Student: Here is a 65-residue minibinder: QFSAKTLEAMLDALDDLFLKMFDLLDKQNLSGKERKKIEKKIINTYDYYQKRFQKREEKALEAEQ

Its target is a bacterial DUF3253 domain-containing protein: MTALKPTDAQLRDALLAKAAARRPGTTFCPSEVARDLAADWRPLMEPLRHAARELARDGRLRVTQKGGPLDAEVPWQGPIRLSLA

Predicted complex (target, then binder):
């Protein structure tokens, strides 16, 4: 089942809510947020990565890959994990 | 005993595998019923391991404080 497409603002808010609900320093995958928002969640993955980059640029989220930090200003390839900055 | 950093890397690898399994499933010629069954198994397996590694990540972070 396909739901209405969330706006970029709704995606940012959902990411921040997930981050705020986690224990400090613990990470989550954007797919957890996508799955919360829609049954057909896979199309939300790229919009959520975009929202995560914006939040990282604003200093609101920390983005890691393979246990190391990623710079919001470089291209990200492969899965990422997120936490509250 | 794994560090929080190592556990994050393991979770990252699990995420990668999870998403790749869905990409492979898209290439199969399955009925909607068959696809749903396999999707559910993939999700349940991912959730099982993700929760276990997440719990260890939390414990490792507490121990590293």
């Amino acid at each position: 089942m396909t739901a209405l497409k969330p706006t970029d603002a709704q995606l940012r808010d959902a990411l921040l809510a997930k981050a705020a609900a986690r224990r400090p320093g613990t990470t989550f995958c954007p797919s957890e947020v996508a799955r919360d928002l829609a049954a057909d969640w896979r199309p939300l993955m790229e919009p959520l990565r975009h929202a995560a980059r914006e939040l990282a640029r604003d200093g609101r989220l920390r983005v890691t890959q393979k246990g190391g930090p990623l710079d919001a200003e470089v291209p990200w390839q492969g899965p990422i994990r997120l936490s509250l900055a | 005993q794994f560090s929080a950093k190592t556990l994050e890397a393991m979770l990252d690898a699990l995420d990668d595998l999870f998403l790749k399994m869905f990409d492979l499933l898209d290439k199969q010629n399955l009925s909607g019923k068959e696809r749903k069954k396999i999707e559910k198994k993939i999700i349940n397996t991912y959730d099982y391991y993700q929760k276990r590694f997440q719990k260890r990540e939390e414990k490792a972070l507490e121990a590293e404080q």

How does the binder sit?

Tutor: All structures and outcomes here are computed rather than measured, and real binding may differ. Helix 1 lays Phe18, Leu19 and Phe22 against target Trp41, while its Asp15 pairs with target Arg81, and Asp23 and Asp26 with target Arg42. Helix 2 adds mostly polar contacts.

Student: Is binding preserved with I43R and E57I?

Tutor: No, predicted binding falls sharply, leaving no reliable pose. In helix 2, Ile43 grazes target Arg35, and Glu57 hydrogen-bonds to target Thr27. Charge repulsion or lost hydrogen bonds could each be responsible.

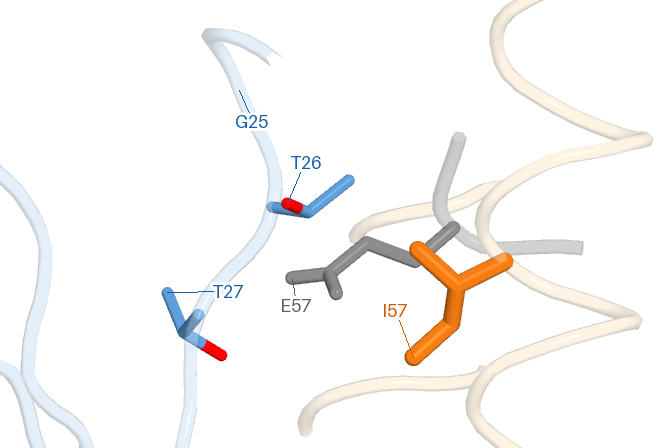
E57I, with the old side chain gray, the new one orange, and target Gly25, Thr26 and Thr27 blue. These views use one predicted model apiece and draw its polar contacts as dashes; the text follows the consensus of the predictions, so the two can differ.

Student: Does Y46F reduce binding?

Tutor: Yes, it is predicted to. Tyr46 in helix 2 brushes target Cys29, Ser31, Arg35 and Arg81, whereas phenylalanine makes no lasting contact. Binder Gln50 and Gln54 gain contacts with target Glu32, but the hydroxyl seems to matter more.

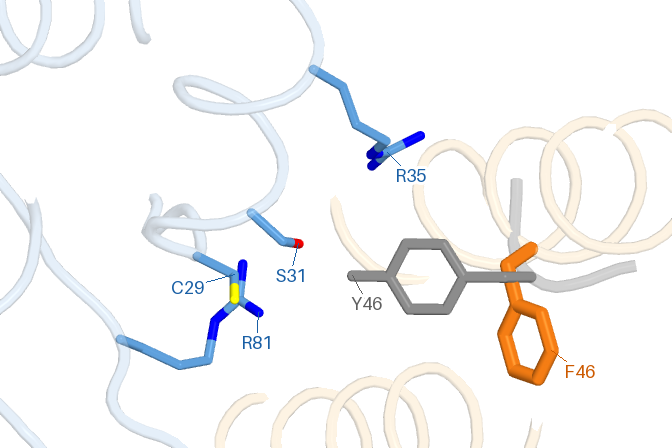
Y46F beside target Cys29, Ser31, Arg35 and Arg81.

Student: Is L19I with Y46L better, worse or a tie?

Tutor: Far worse in the prediction, which cannot place the binder confidently. Isoleucine may fit poorly where Leu19 meets target Trp41 and Met45, or losing the binder's tyrosine ring may be responsible.

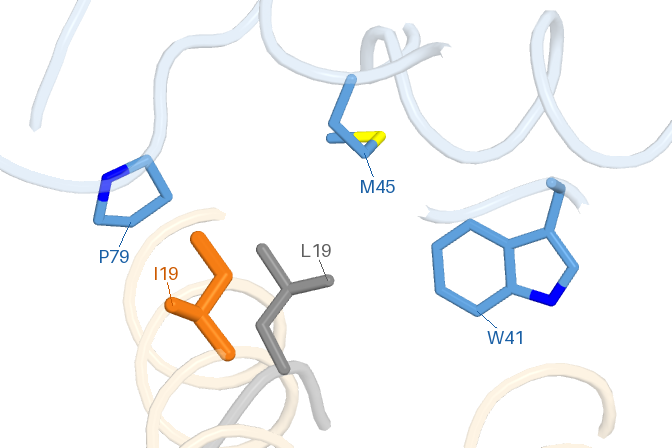
L19I beside target Trp41, Met45 and Pro79.

Student: Does it bind better with Y46L alone?

Tutor: No, it is predicted to be far worse, again without a dependable pose. This replacement is damaging even without L19I, so Tyr46 apparently matters more than its light contacts suggest.

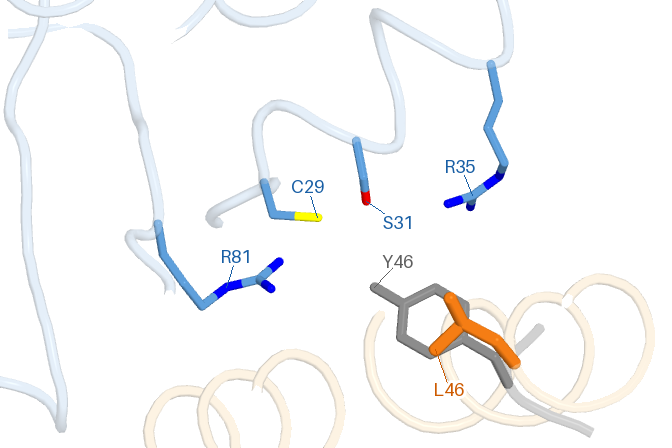
Y46L near target Cys29, Ser31, Arg35 and Arg81.

Student: How does Y46E compare with the current lead?

Tutor: It is expected to underperform. Glu46 only grazes target Arg35, though binder Gln54 gains a hydrogen bond to target Glu32. Glutamate and phenylalanine cost less than leucine, suggesting that tyrosine's polar tip and ring both contribute.

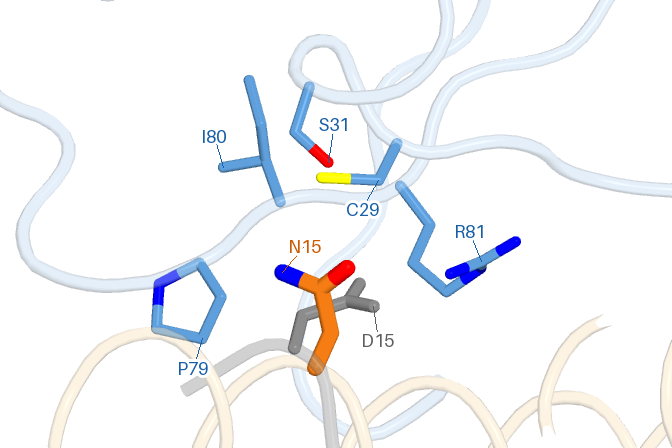
D15N beside target Cys29, Pro79 and Arg81.

Student: Plainly, do D15N and F22Q help or harm?

Tutor: They greatly harm predicted binding, and no convincing pose remains. Asn15 lacks the charge that pairs with target Arg81, and Gln22 lacks the ring that rests on target Trp41 and Arg42. Either loss in helix 1 could explain it.

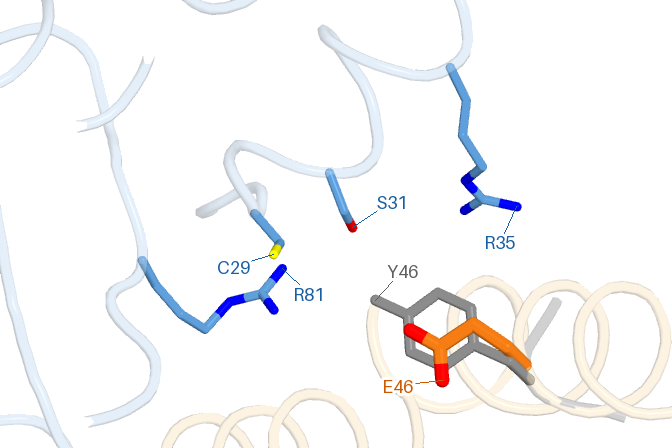
Y46E near target Cys29, Ser31, Arg35 and Arg81.

Student: Does binding survive L19M with Q54W?

Tutor: It is predicted to weaken. Binder Met19 keeps target Trp41 but loses Met45. Binder Trp54 trades a hydrogen bond to target Arg22 for packing against Arg22 and Thr26, while binder Glu57 loses its hold on target Thr26 and Thr27. The bulky ring may crowd it out.

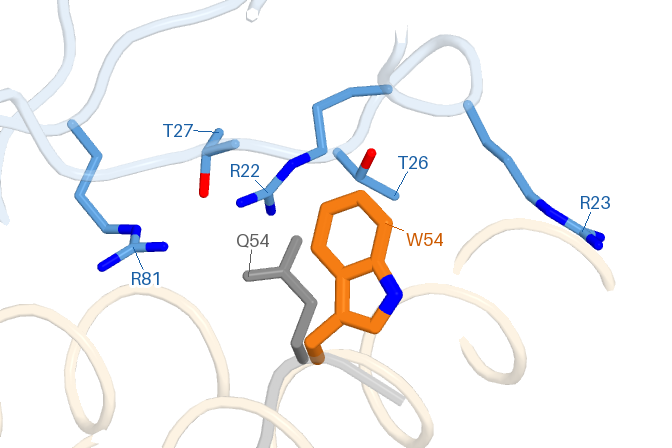
Q54W beside target Arg22, Thr26 and Thr27.

Student: Does D26N reduce binding?

Tutor: No, predicted binding holds. The salt bridge to target Arg42 becomes simple packing, but binder Arg35 no longer sits near that like charge, which may compensate. The starting design remains the current lead.

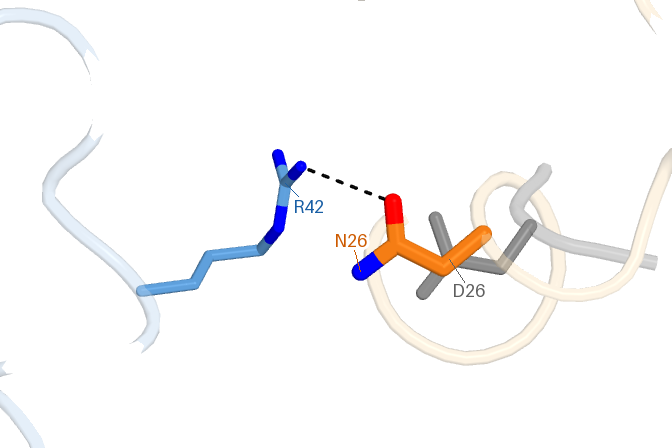
D26N beside target Arg42.

Student: Would you call L11A better, worse or a tie?

Tutor: Better, by prediction, and it becomes the current lead. Both side chains lie against target Arg81 from helix 1, so the contacts don't explain the gain. Perhaps the smaller one lets the helix settle more comfortably.

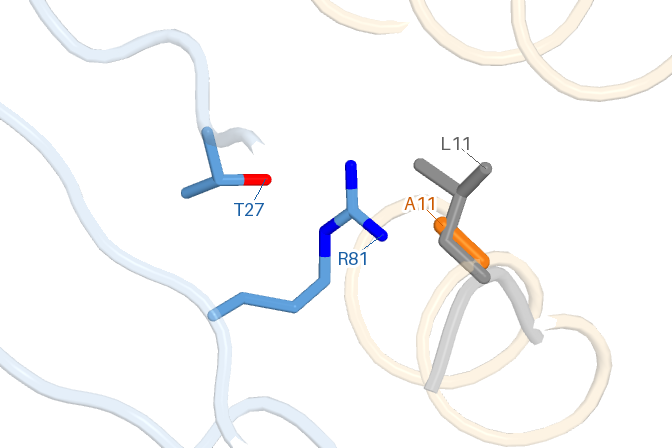
L11A beside target Thr27 and Arg81.

Student: Does that design bind better with E8R and A11Y?

Tutor: No, modelled binding is far worse. Binder Glu8 touches target Thr27, Thr64 and Gly67, hydrogen-bonding to Thr64; Arg8 keeps only Gly67. Binder Tyr11 still meets target Arg81. Positive charge near an arginine-rich surface, added bulk, or both may be at fault.

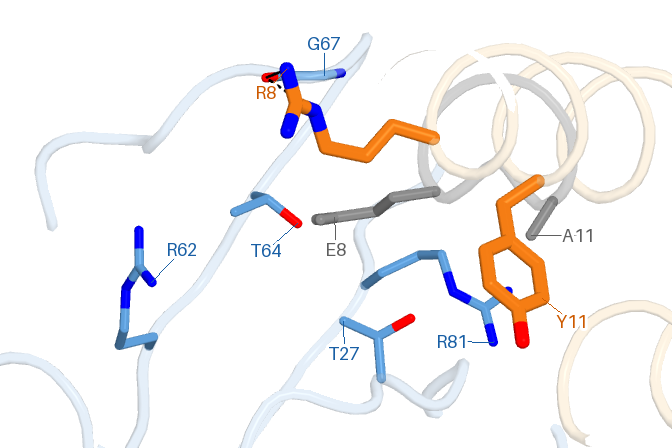
E8R and A11Y near target Thr27, Thr64, Gly67 and Arg81.

Student: How do D23L and E57D compare with the current lead?

Tutor: They are expected to match it, and are not kept. Binder Leu23 gives up the salt bridge to target Arg42, and the shorter Asp57 loses target Thr26 and Thr27, merely brushing Gly25. Binder Glu8 may compensate by hydrogen-bonding to target Thr27 and pairing with Arg81.

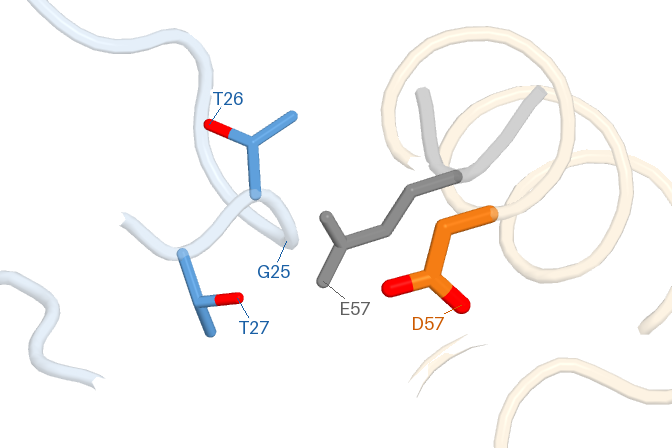
E57D beside target Gly25, Thr26 and Thr27.

Student: Do E8P and E58D help or harm?

Tutor: Neither, in the prediction, so the lead stands. Binder Pro8 loses the hydrogen bond to target Thr64 but rests on Lys66 and Gly67, while binder Asp58 scarcely reaches target Arg23 and Thr26. New contacts, including a hydrogen bond from binder Gln50 to target Arg81, may offset this.

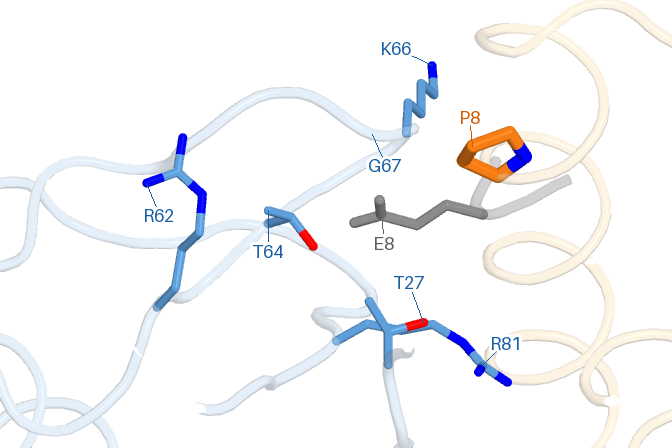
E8P near target Thr64, Lys66 and Gly67.

Student: Is binding preserved with E8R and E57D?

Tutor: No, it is predicted to drop steeply. Neither new residue holds a stable contact, and binder Ala9, Leu19 and Leu61 lose packing. Both steps containing E8R fare badly, which casts suspicion on arginine, although neither tests it alone.

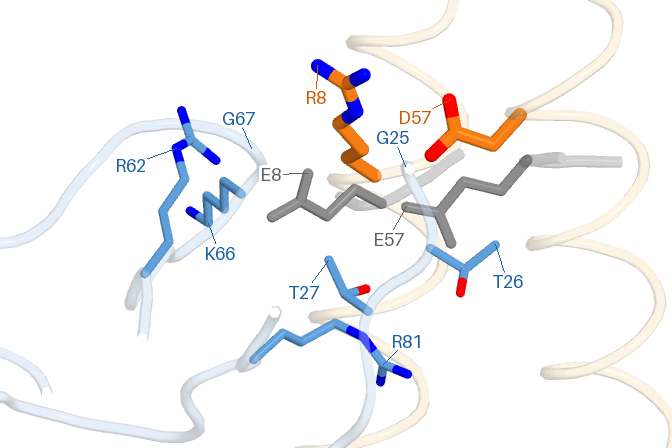
E8R and E57D near target Thr26, Thr27, Gly67 and Arg81.

Student: Do L19F and Q50N reduce binding?

Tutor: No, they increase predicted binding, and both join L11A in the current lead. Binder Phe19 keeps target Trp41 and Met45 and also reaches Cys29, Ser31 and Pro79. Where binder Gln50 only skims target Arg81, Asn50 hydrogen-bonds to it and to Glu32. Binder Tyr46 also gains a hydrogen bond to that arginine. Fuller packing and this polar network may both help, but the step cannot separate them.

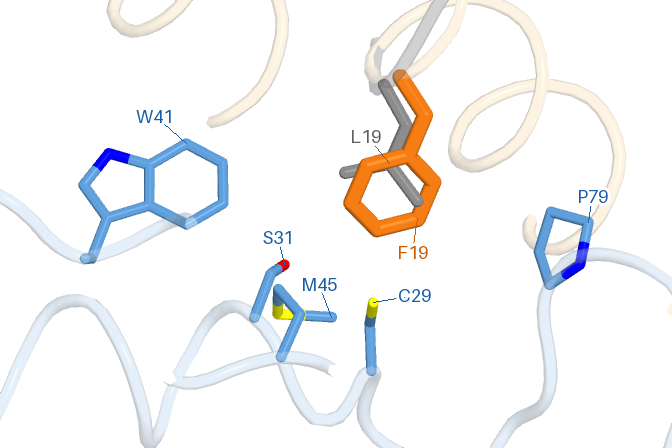
L19F among target Cys29, Ser31, Trp41, Met45 and Pro79.

Student: Better, worse or a tie for A9I with R56K?

Tutor: A predicted tie, so neither is kept. Binder Ile9 meets target Lys66 as alanine does, and position 56 in helix 2 makes no persistent contact with either side chain.

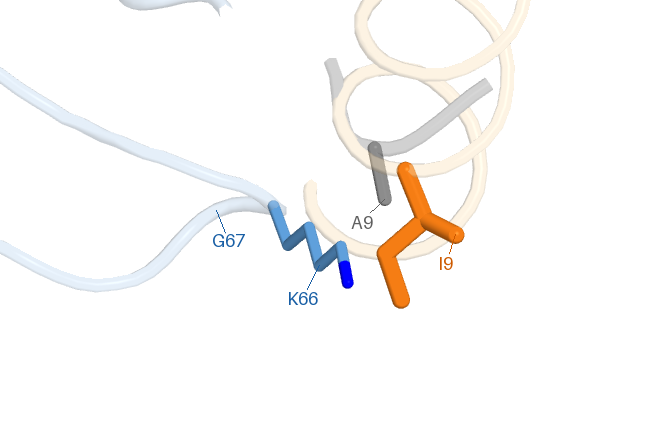
A9I beside target Lys66 and Gly67.

Student: Is binding better with A9E and D47R?

Tutor: No, it is computed to be worse. Binder Glu9 still touches target Lys66, but Arg47 in helix 2 turns a salt bridge with target Arg35 into a meeting of like charges. Binder Tyr46 also loses its hydrogen bond to target Arg81. The charge reversal is a plausible cause, though it is not isolated.

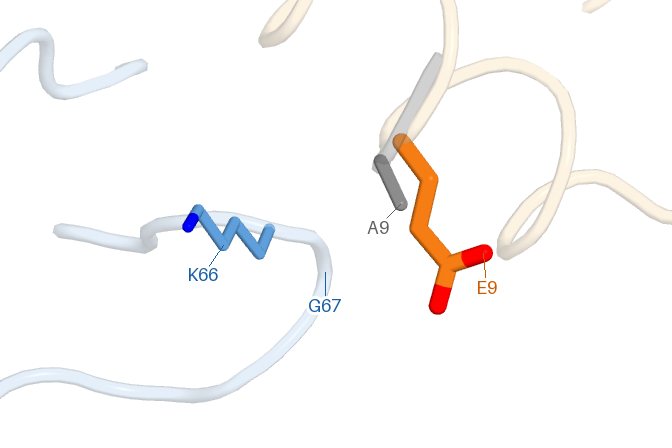
A9E beside target Lys66 and Gly67.

Student: Which design is best overall?

Tutor: The one carrying L11A, L19F and Q50N, which has a confidently modelled interface and is predicted to bind far better than the start: QFSAKTLEAMADALDDLFFKMFDLLDKQNLSGKERKKIEKKIINTYDYYNKRFQKREEKALEAEQ

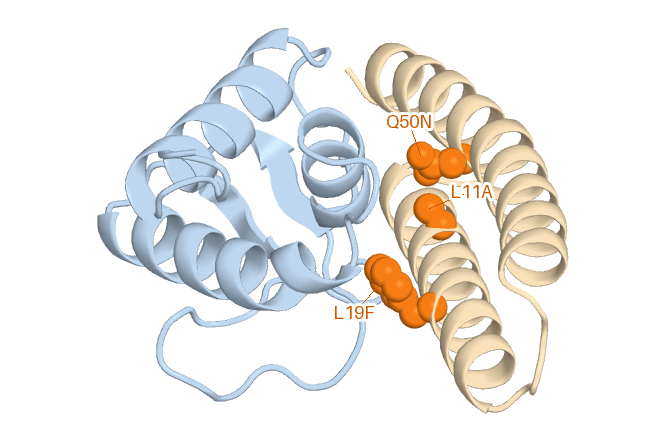
The final complex, with the target pale blue, the binder pale orange and the changed side chains as orange spheres.

Student: What does this target want from a binder?

Tutor: The predictions favor aromatic residues at binder positions 18, 19 and 22 around target Trp41, with a small alanine at 11. Around target Arg81, they favor an acid at binder position 15, tyrosine at 46 and asparagine at 50. The best design also keeps Asp47 opposite target Arg35, Glu8 by target Thr64 and Glu57 by target Thr27. Of these preferences, only Ala11 and Tyr46 rest on single replacements.

Binder positions 9, 26 and 56 appear to tolerate the mild changes tried. The predictions argue against replacing Tyr46 and, less certainly, against removing Asp15 and Phe22 together, adding bulk at 11 or 54, or putting arginine at 8, 43 or 47, facing a target already rich in positive charge.